# Editing a minibinder against a Bacillus cereus guanylyltransferase

The target is the probable molybdenum cofactor guanylyltransferase of Bacillus cereus.

Target sequence: MSKWAGIVLAGGMSSRFGEPKALASWQGSTFIEHILKLMTSALQEVVVISHSHIKERVEQLVQVPVIEDIPHYKGNGPLAGIVSGMEYIEADWYAIMPCDAPNVSHEWFTILLEQTSNNYDAVVPIINGRKQPLLAAYHNRVKEKIYALLQEEKRSMGQLLSQCNVKYIAGEDIQANADWFINVNTKEEYVQAQKDLSNE

Starting minibinder: MSEEERKRLLHEAYRSLQRFIYALQRQYRREHGSPSGSTGLSYEEIAERFRREYRDEFPEEILDEILRYYRESIEASQ

Folding the sequences together gives this model.
């Protein structure tokens, strides 16, 4: 049986809310608290990758390790965060989660767990024609590919995926739950997301 | 030591330091009932304990480098 770990990417200092997204209010708590409640219900080991400016505040809100990027790759985007989490927790598979998708459900992790196999390096949803590489799963063998990209000063998730054997998930059950993959970036999107959850 | 070996040791030392700090945070929380994130220790106290625990595992230059990065991280958080 495969060992799973979670990597929550709490990077990004700018927010259209006027504060870091991880710390923005969400249903009586913060985005980061909400996401971690979900992640820790599904996965036994979870780590948060945080920007230095908010790390201490995030640490006060969560009950999991909070780390920065490995110093050599600090500030090198999501690839640096992912590989830093992979170095911190030894696992076979990693579920990646950004802090700004509060509508994701536990069912998404069930789907990820079911869709992985030794034939694939990654499992990535496609929603409305768009790949969602930061709401996805990666096998630990991609770590060496990430390091190679970072060594060449390449930082794009697309470049990583081009080197991976990827299982893309685009079936109707994923499209019917497209709201799981909505990133909350503005006050208007924030208000709408709260309203949608109230109408469940 | 090769540049590849040095980088590997730095990554391993960084992982060890982060786990060491997290263990101190968990112990502090258990003992004081405080929010997570506190160790109750200064940088100097953490650095001294980490060096004492790991000096047989990592060359001194690696310990120096990783502890300097940790200090810089604390300073950037303030």
């Amino acid at each position: 049986m495969s060992k799973w770990a979670g990597i929550v990417l709490a990077g990004g200092m700018s927010s259209r809310f006027g504060e870091p997204k991880a710390l923005a209010s969400w249903q009586g708590s913060t985005f980061i608290e909400h996401i971690l409640k979900l992640m820790t219900s599904a996965l036994q080991e979870v780590v948060v990758i945080s920007h230095s400016h908010i790390k201490e505040r995030v640490e006060q809100l969560v009950q999991v390790p909070v780390i920065e990027d490995i110093p050599h790759y600090k500030g090198n985007g999501p690839l640096a965060g992912i590989v830093s989490g992979m170095e911190y927790i030894e696992a076979d598979w990693y579920a990646i989660m950004p802090c700004d998708a509060p509508n994701v459900s536990h069912e998404w992790f069930t789907i990820l767990l079911e869709q992985t196999s030794n034939n694939y390096d990654a499992v990535v949803p496609i929603i409305n024609g768009r790949k969602q590489p930061l709401l996805a799963a990666y096998h630990n063998r991609v770590k060496e590919k990430i390091y190679a990209l970072l060594q060449e000063e390449k930082r794009s998730m697309g470049q990583l995926l081009s080197q991976c054997n990827v299982k893309y998930i685009a079936g109707e059950d994923i499209q019917a739950n497209a709201d799981w993959f909505i990133n909350v970036n503005t006050k208007e999107e924030y208000v709408q997301a709260q309203k949608d959850l109230s109408n469940e | 030591m090769s540049e590849e070996e040095r980088k590997r040791l730095l990554h391993e030392a960084y992982r060890s330091l982060q786990r060491f700090i997290y263990a101190l945070q968990r112990q502090y929380r258990r003992e004081h009932g405080s929010p997570s994130g506190s160790t109750g220790l200064s940088y100097e106290e953490i650095a001294e304990r980490f060096r004492r625990e790991y000096r047989d595992e990592f060359p001194e230059e690696i310990l120096d480098e990783i502890l300097r990065y940790y200090r810089e991280s604390i300073e950037a958080s303030q």

All structures and binding outcomes here are computational predictions, and none has been measured.

## Helix 1 and its neighbours

Step 1. If H11→R/G37→S is made, the binder is predicted to bind better. On helix 1, R11 keeps the histidine's packing against target I70 and Y147 and its hydrogen bond to Y147. In the binder's loop, S37 rests on target E59, which glycine only grazed. Binder Y14 and R15 also gain packing on target D69 and E87, respectively. Either edit could be responsible, and both carry forward.

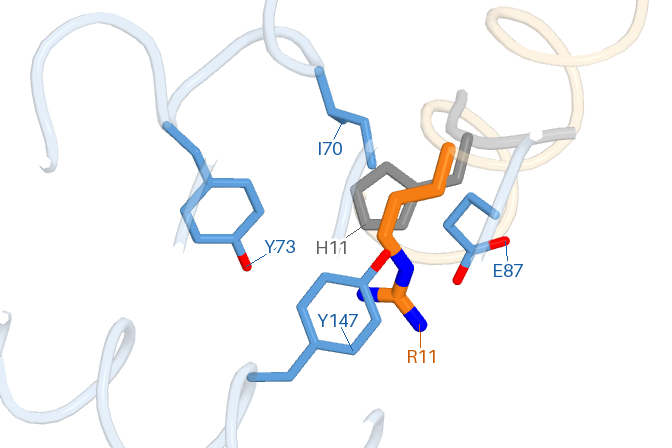
H11→R beside target I70, Y73, E87 and Y147, with the old side chain gray, the new one orange and target residues blue. These views use one predicted model apiece and draw its polar contacts as dashes; some don't hold up in repeat predictions, and the text doesn't count them.

Step 2. Against the best design so far, the Q25→R/A76→E variant is predicted to bind more weakly. On helix 1, R25 turns a hydrogen bond with target E59 into a salt bridge. On helix 3, E76 replaces a barely engaged alanine, bonding to target S52 and K74 but approaching target E68. Repulsion between these glutamates may outweigh the new bonds. Both edits are dropped.

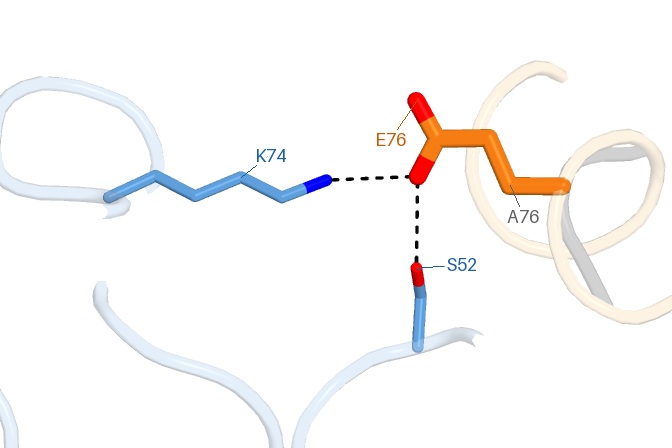
A76→E with target S52 and K74.

Step 3. What K7→L produces is tighter predicted binding. The helix 1 lysine has no stable contact in the best design so far, whereas leucine packs on target H72. A nonpolar side chain plausibly suits the face of that ring, and the gain comes despite lost hydrogen bonds from binder R11 to target Y147 and binder Y69 to the target D69 backbone. L7 stays.

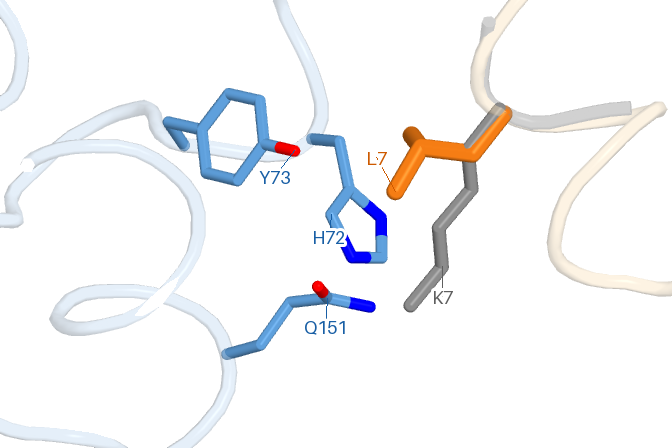
K7→L near target H72, Y73 and Q151.

Step 4. When L7→V/R15→H is applied, binding is expected to weaken sharply. V7 still meets target H72. H15, also on helix 1, packs on target I70, S84, E87 and Y88, where arginine only brushed the last two. The contacts do not explain the loss, and neither edit is kept.

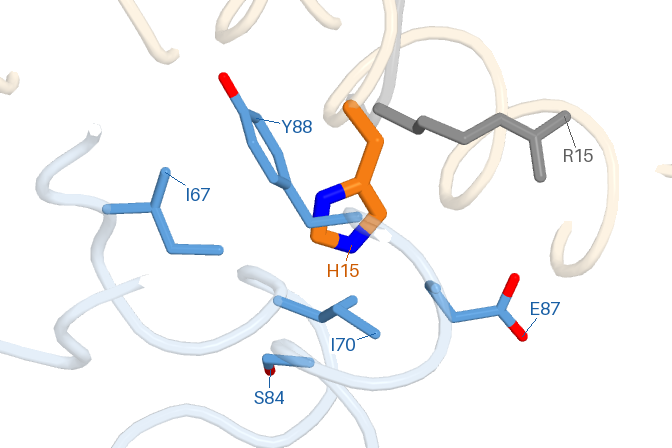
R15→H among target I67, I70, S84, E87 and Y88.

## Helix 3 and the target loops

Step 5. For Y69→V/A76→L, the prediction is a large loss of affinity. Binder V69 touches target P71, as tyrosine did, while L76 remains as marginal as alanine beside target S52 and H53. Aromatic rings stack well on proline, so valine may be a poorer partner, but the unchanged contacts cannot settle this. The pair is discarded.

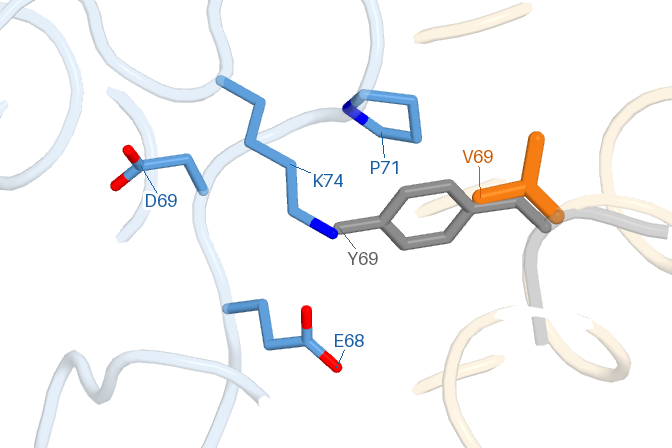
Y69→V near target E68, D69, P71 and K74.

Step 6. Should Y69→F/S77→E be adopted, the target is predicted to be held far more weakly. Binder F69 preserves the ring against target P71 but lacks the hydroxyl. E77 replaces a lightly touching serine and brings negative charge close to target E56 and E68. Repulsion is a plausible cause, although the missing hydroxyl could also matter. Neither edit stays.

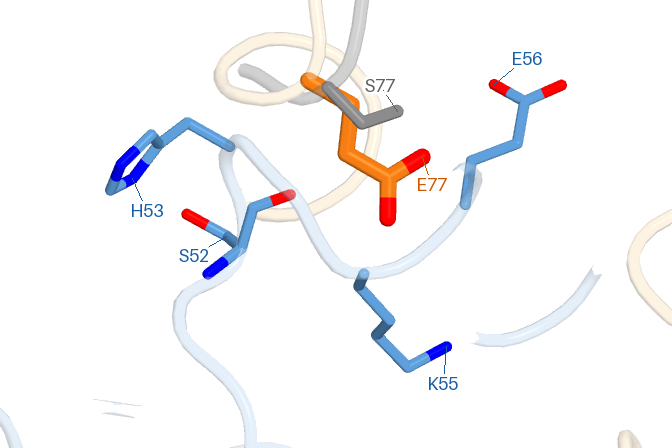
S77→E beside target S52, H53, K55 and E56.

Step 7. If R11→N/S77→T is made, the binder is expected to bind much worse. In the best design so far, R11 lies against target I70, Y73 and Y147 and hydrogen bonds to Y73. The shorter asparagine bonds to Y147 but packs only on I70. Binder T77 just grazes target S52, losing serine's faint contact with E56. Reduced reach at position 11 may be the main cost, and both edits are rejected.

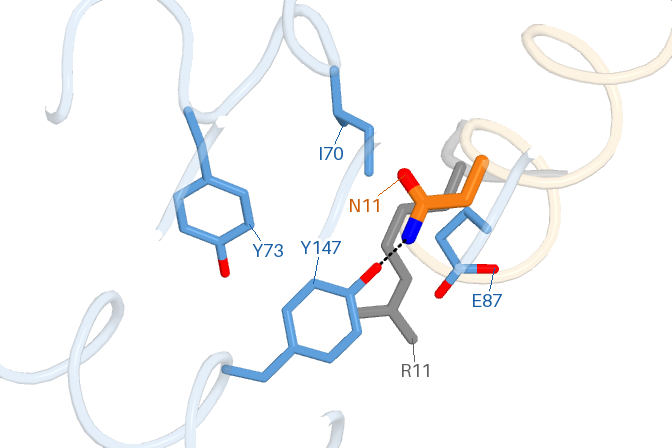
R11→N with target I70, Y73, E87 and Y147.

## The middle of helix 1 and the interface rim

Step 8. Compared with the best design so far, Q18→L/A76→K gives far weaker predicted binding. Binder Q18 packs on target I67 and Y88, but L18 meets I70 instead, and the binder takes a different pose. K76 loses even alanine's light contacts. The variant is set aside.

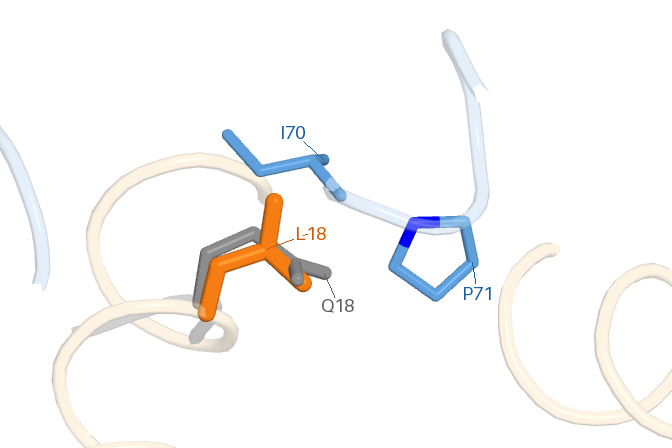
Q18→L near target I70 and P71, with the old binder laid onto the new pose.

Step 9. L7→A/Q18→L produces much weaker modelled binding. Binder A7 no longer holds target H72, and L18 leaves target I67 and Y88 for I70 and E87 as the pose changes again. Both displaced variants share L18, suggesting that glutamine's unbranched shape or polar tip helps seat the helix, though the edit is never tested alone. L7 and Q18 remain.

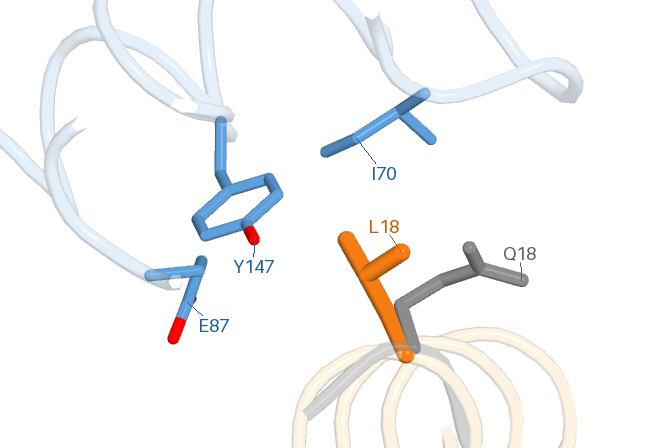
Q18→L near target I70, E87 and Y147, with the old binder laid onto the new pose.

Step 10. When R26→Q/S77→Q is applied, binding is predicted to strengthen. Position 26 on helix 1 has no lasting target contact with either side chain. On helix 3, Q77 packs on target S52 and K55, where serine only skimmed S52 and E56. Glutamine offers glutamate's reach without its charge, which may suit this partly acidic patch, although an indirect effect of Q26 is possible. Both edits carry forward.

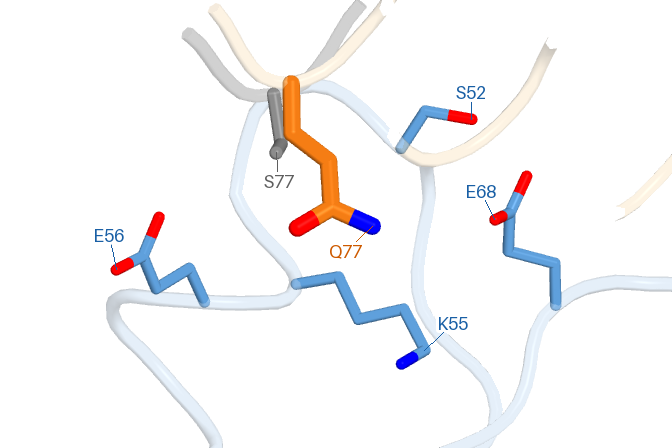
S77→Q with target S52, K55, E56 and E68.

Step 11. For E12→L, the prediction is essentially unchanged affinity. The helix 1 glutamate has no consistent target partner, and leucine merely brushes target E87, probably too lightly to matter. E12 is retained.

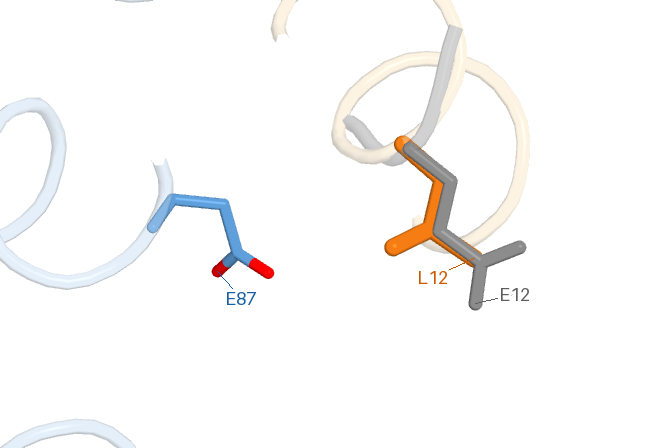
E12→L beside target E87.

Step 12. Should R15→Y/R29→L be adopted, the modelled hold on the target becomes far weaker. Binder R15 packs only on target E87, while Y15 adds I67, I70, S84 and Y88 and a hydrogen bond to S84. L29, further along helix 1, keeps a faint contact with target Q63 but loses V62. Although new hydrogen bonds form elsewhere, binder R11 loses packing on target E87, and binder Y14 on target D69 and I70. As with histidine, a ring at 15 gains contacts within a losing variant, perhaps at its neighbours' expense here. Both edits are dropped.

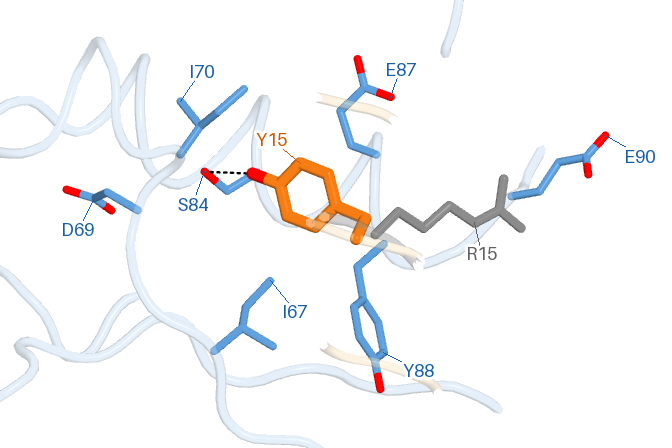
R15→Y among target I67, D69, I70, S84, E87, Y88 and E90.

## Polar contacts and the target's 63–65 stretch

Step 13. If S73→L is made, the binder is predicted to bind worse. This helix 3 serine hydrogen bonds to target E68. Leucine can only press against that glutamate, and binder Q77 also loses its packing on target K55. Crowding a carboxylate while removing its bonding partner is probably costly, so S73 stays.

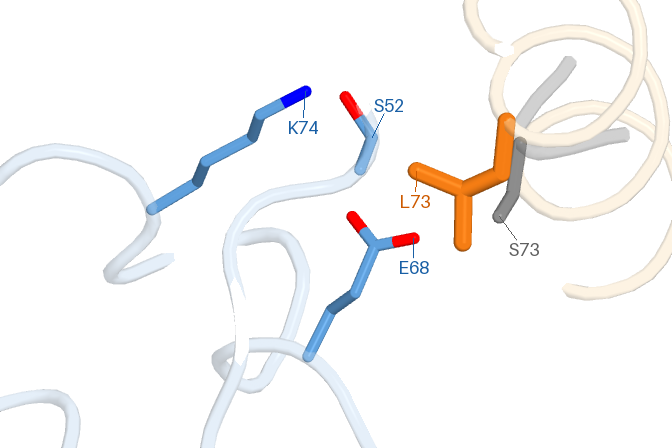
S73→L near target S52, E68 and K74.

Step 14. The Q25→K variant and the best design so far are predicted to bind about equally. Binder K25 replaces the hydrogen bond to target E59 with a salt bridge but sits near the like charge of target K55. The effects may cancel. As with arginine earlier, positive charge here brings no evident benefit, and Q25 remains.

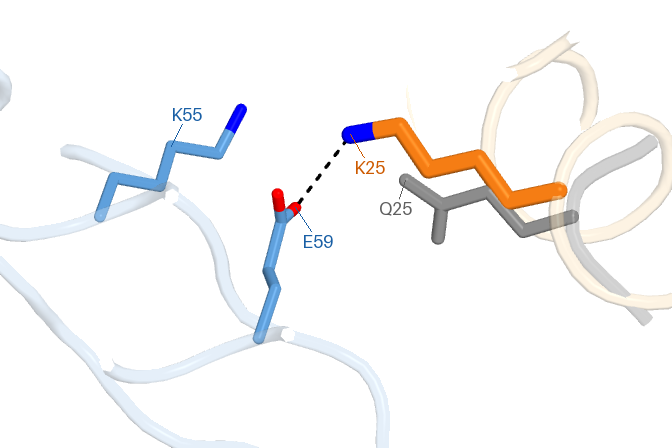
Q25→K with target K55 and E59.

Step 15. What R19→W/Y22→M produces is far weaker predicted binding. On helix 1, R19 forms a salt bridge with target E45, packs on Y88 and hydrogen bonds to its backbone. Binder Y22 covers target V64 and P65 and bonds to the Q63 backbone. Tryptophan cannot supply the charge, nor methionine the hydroxyl. The variant cannot be placed reliably on the target, so its contacts are unknown, and it is discarded.

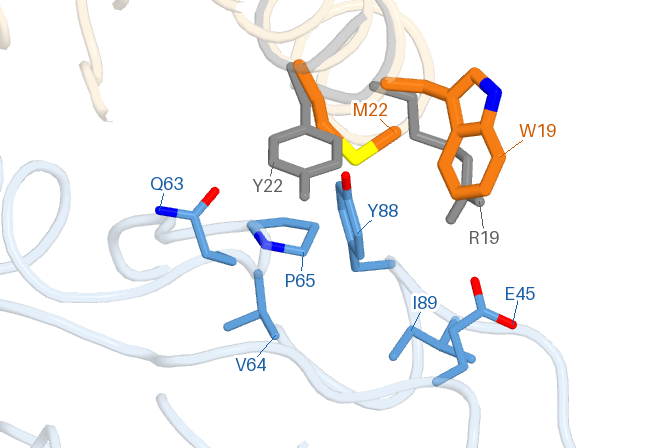
R19→W/Y22→M near target E45, Q63, V64, P65, Y88 and I89, with the variant laid onto the earlier design's pose.

## What the target wants from a binder

The best design overall comes from step 10 and carries K7→L/H11→R/R26→Q/G37→S/S77→Q. Its interface is confidently modelled, and its predicted binding is far better than the starting design's.

Final sequence: MSEEERLRLLREAYRSLQRFIYALQQQYRREHGSPSSSTGLSYEEIAERFRREYRDEFPEEILDEILRYYRESIEAQQ

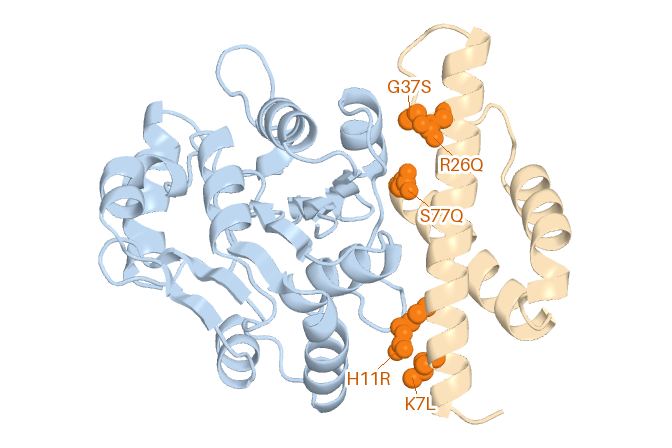
The final complex, with the target pale blue, the binder pale orange and side chains that differ from the start as orange spheres.

The predictions favor an interface carried by helix 1: leucine at 7 against target H72, a long arginine at 11 across target I70, Y73, E87 and Y147, and tyrosine at 14 along target residues 68–71. They support keeping binder Q18 against target I67 and Y88, R19 as a charged partner for target E45, and Y22 as a hydrogen-bonding ring over target residues 63–65.

Around this core, they favor binder Y69 on target P71 and neutral polar side chains: Q25 and S37 at target E59, S73 at target E68, and Q77 at target S52 and K55.

The clearest thing to avoid is leucine in place of binder S73. Paired edits also caution against acids at 76 or 77, rings at 15, leucine at 18 and shorter side chains at 7 or 11. Extra contacts or salt bridges alone do not ensure better predicted binding.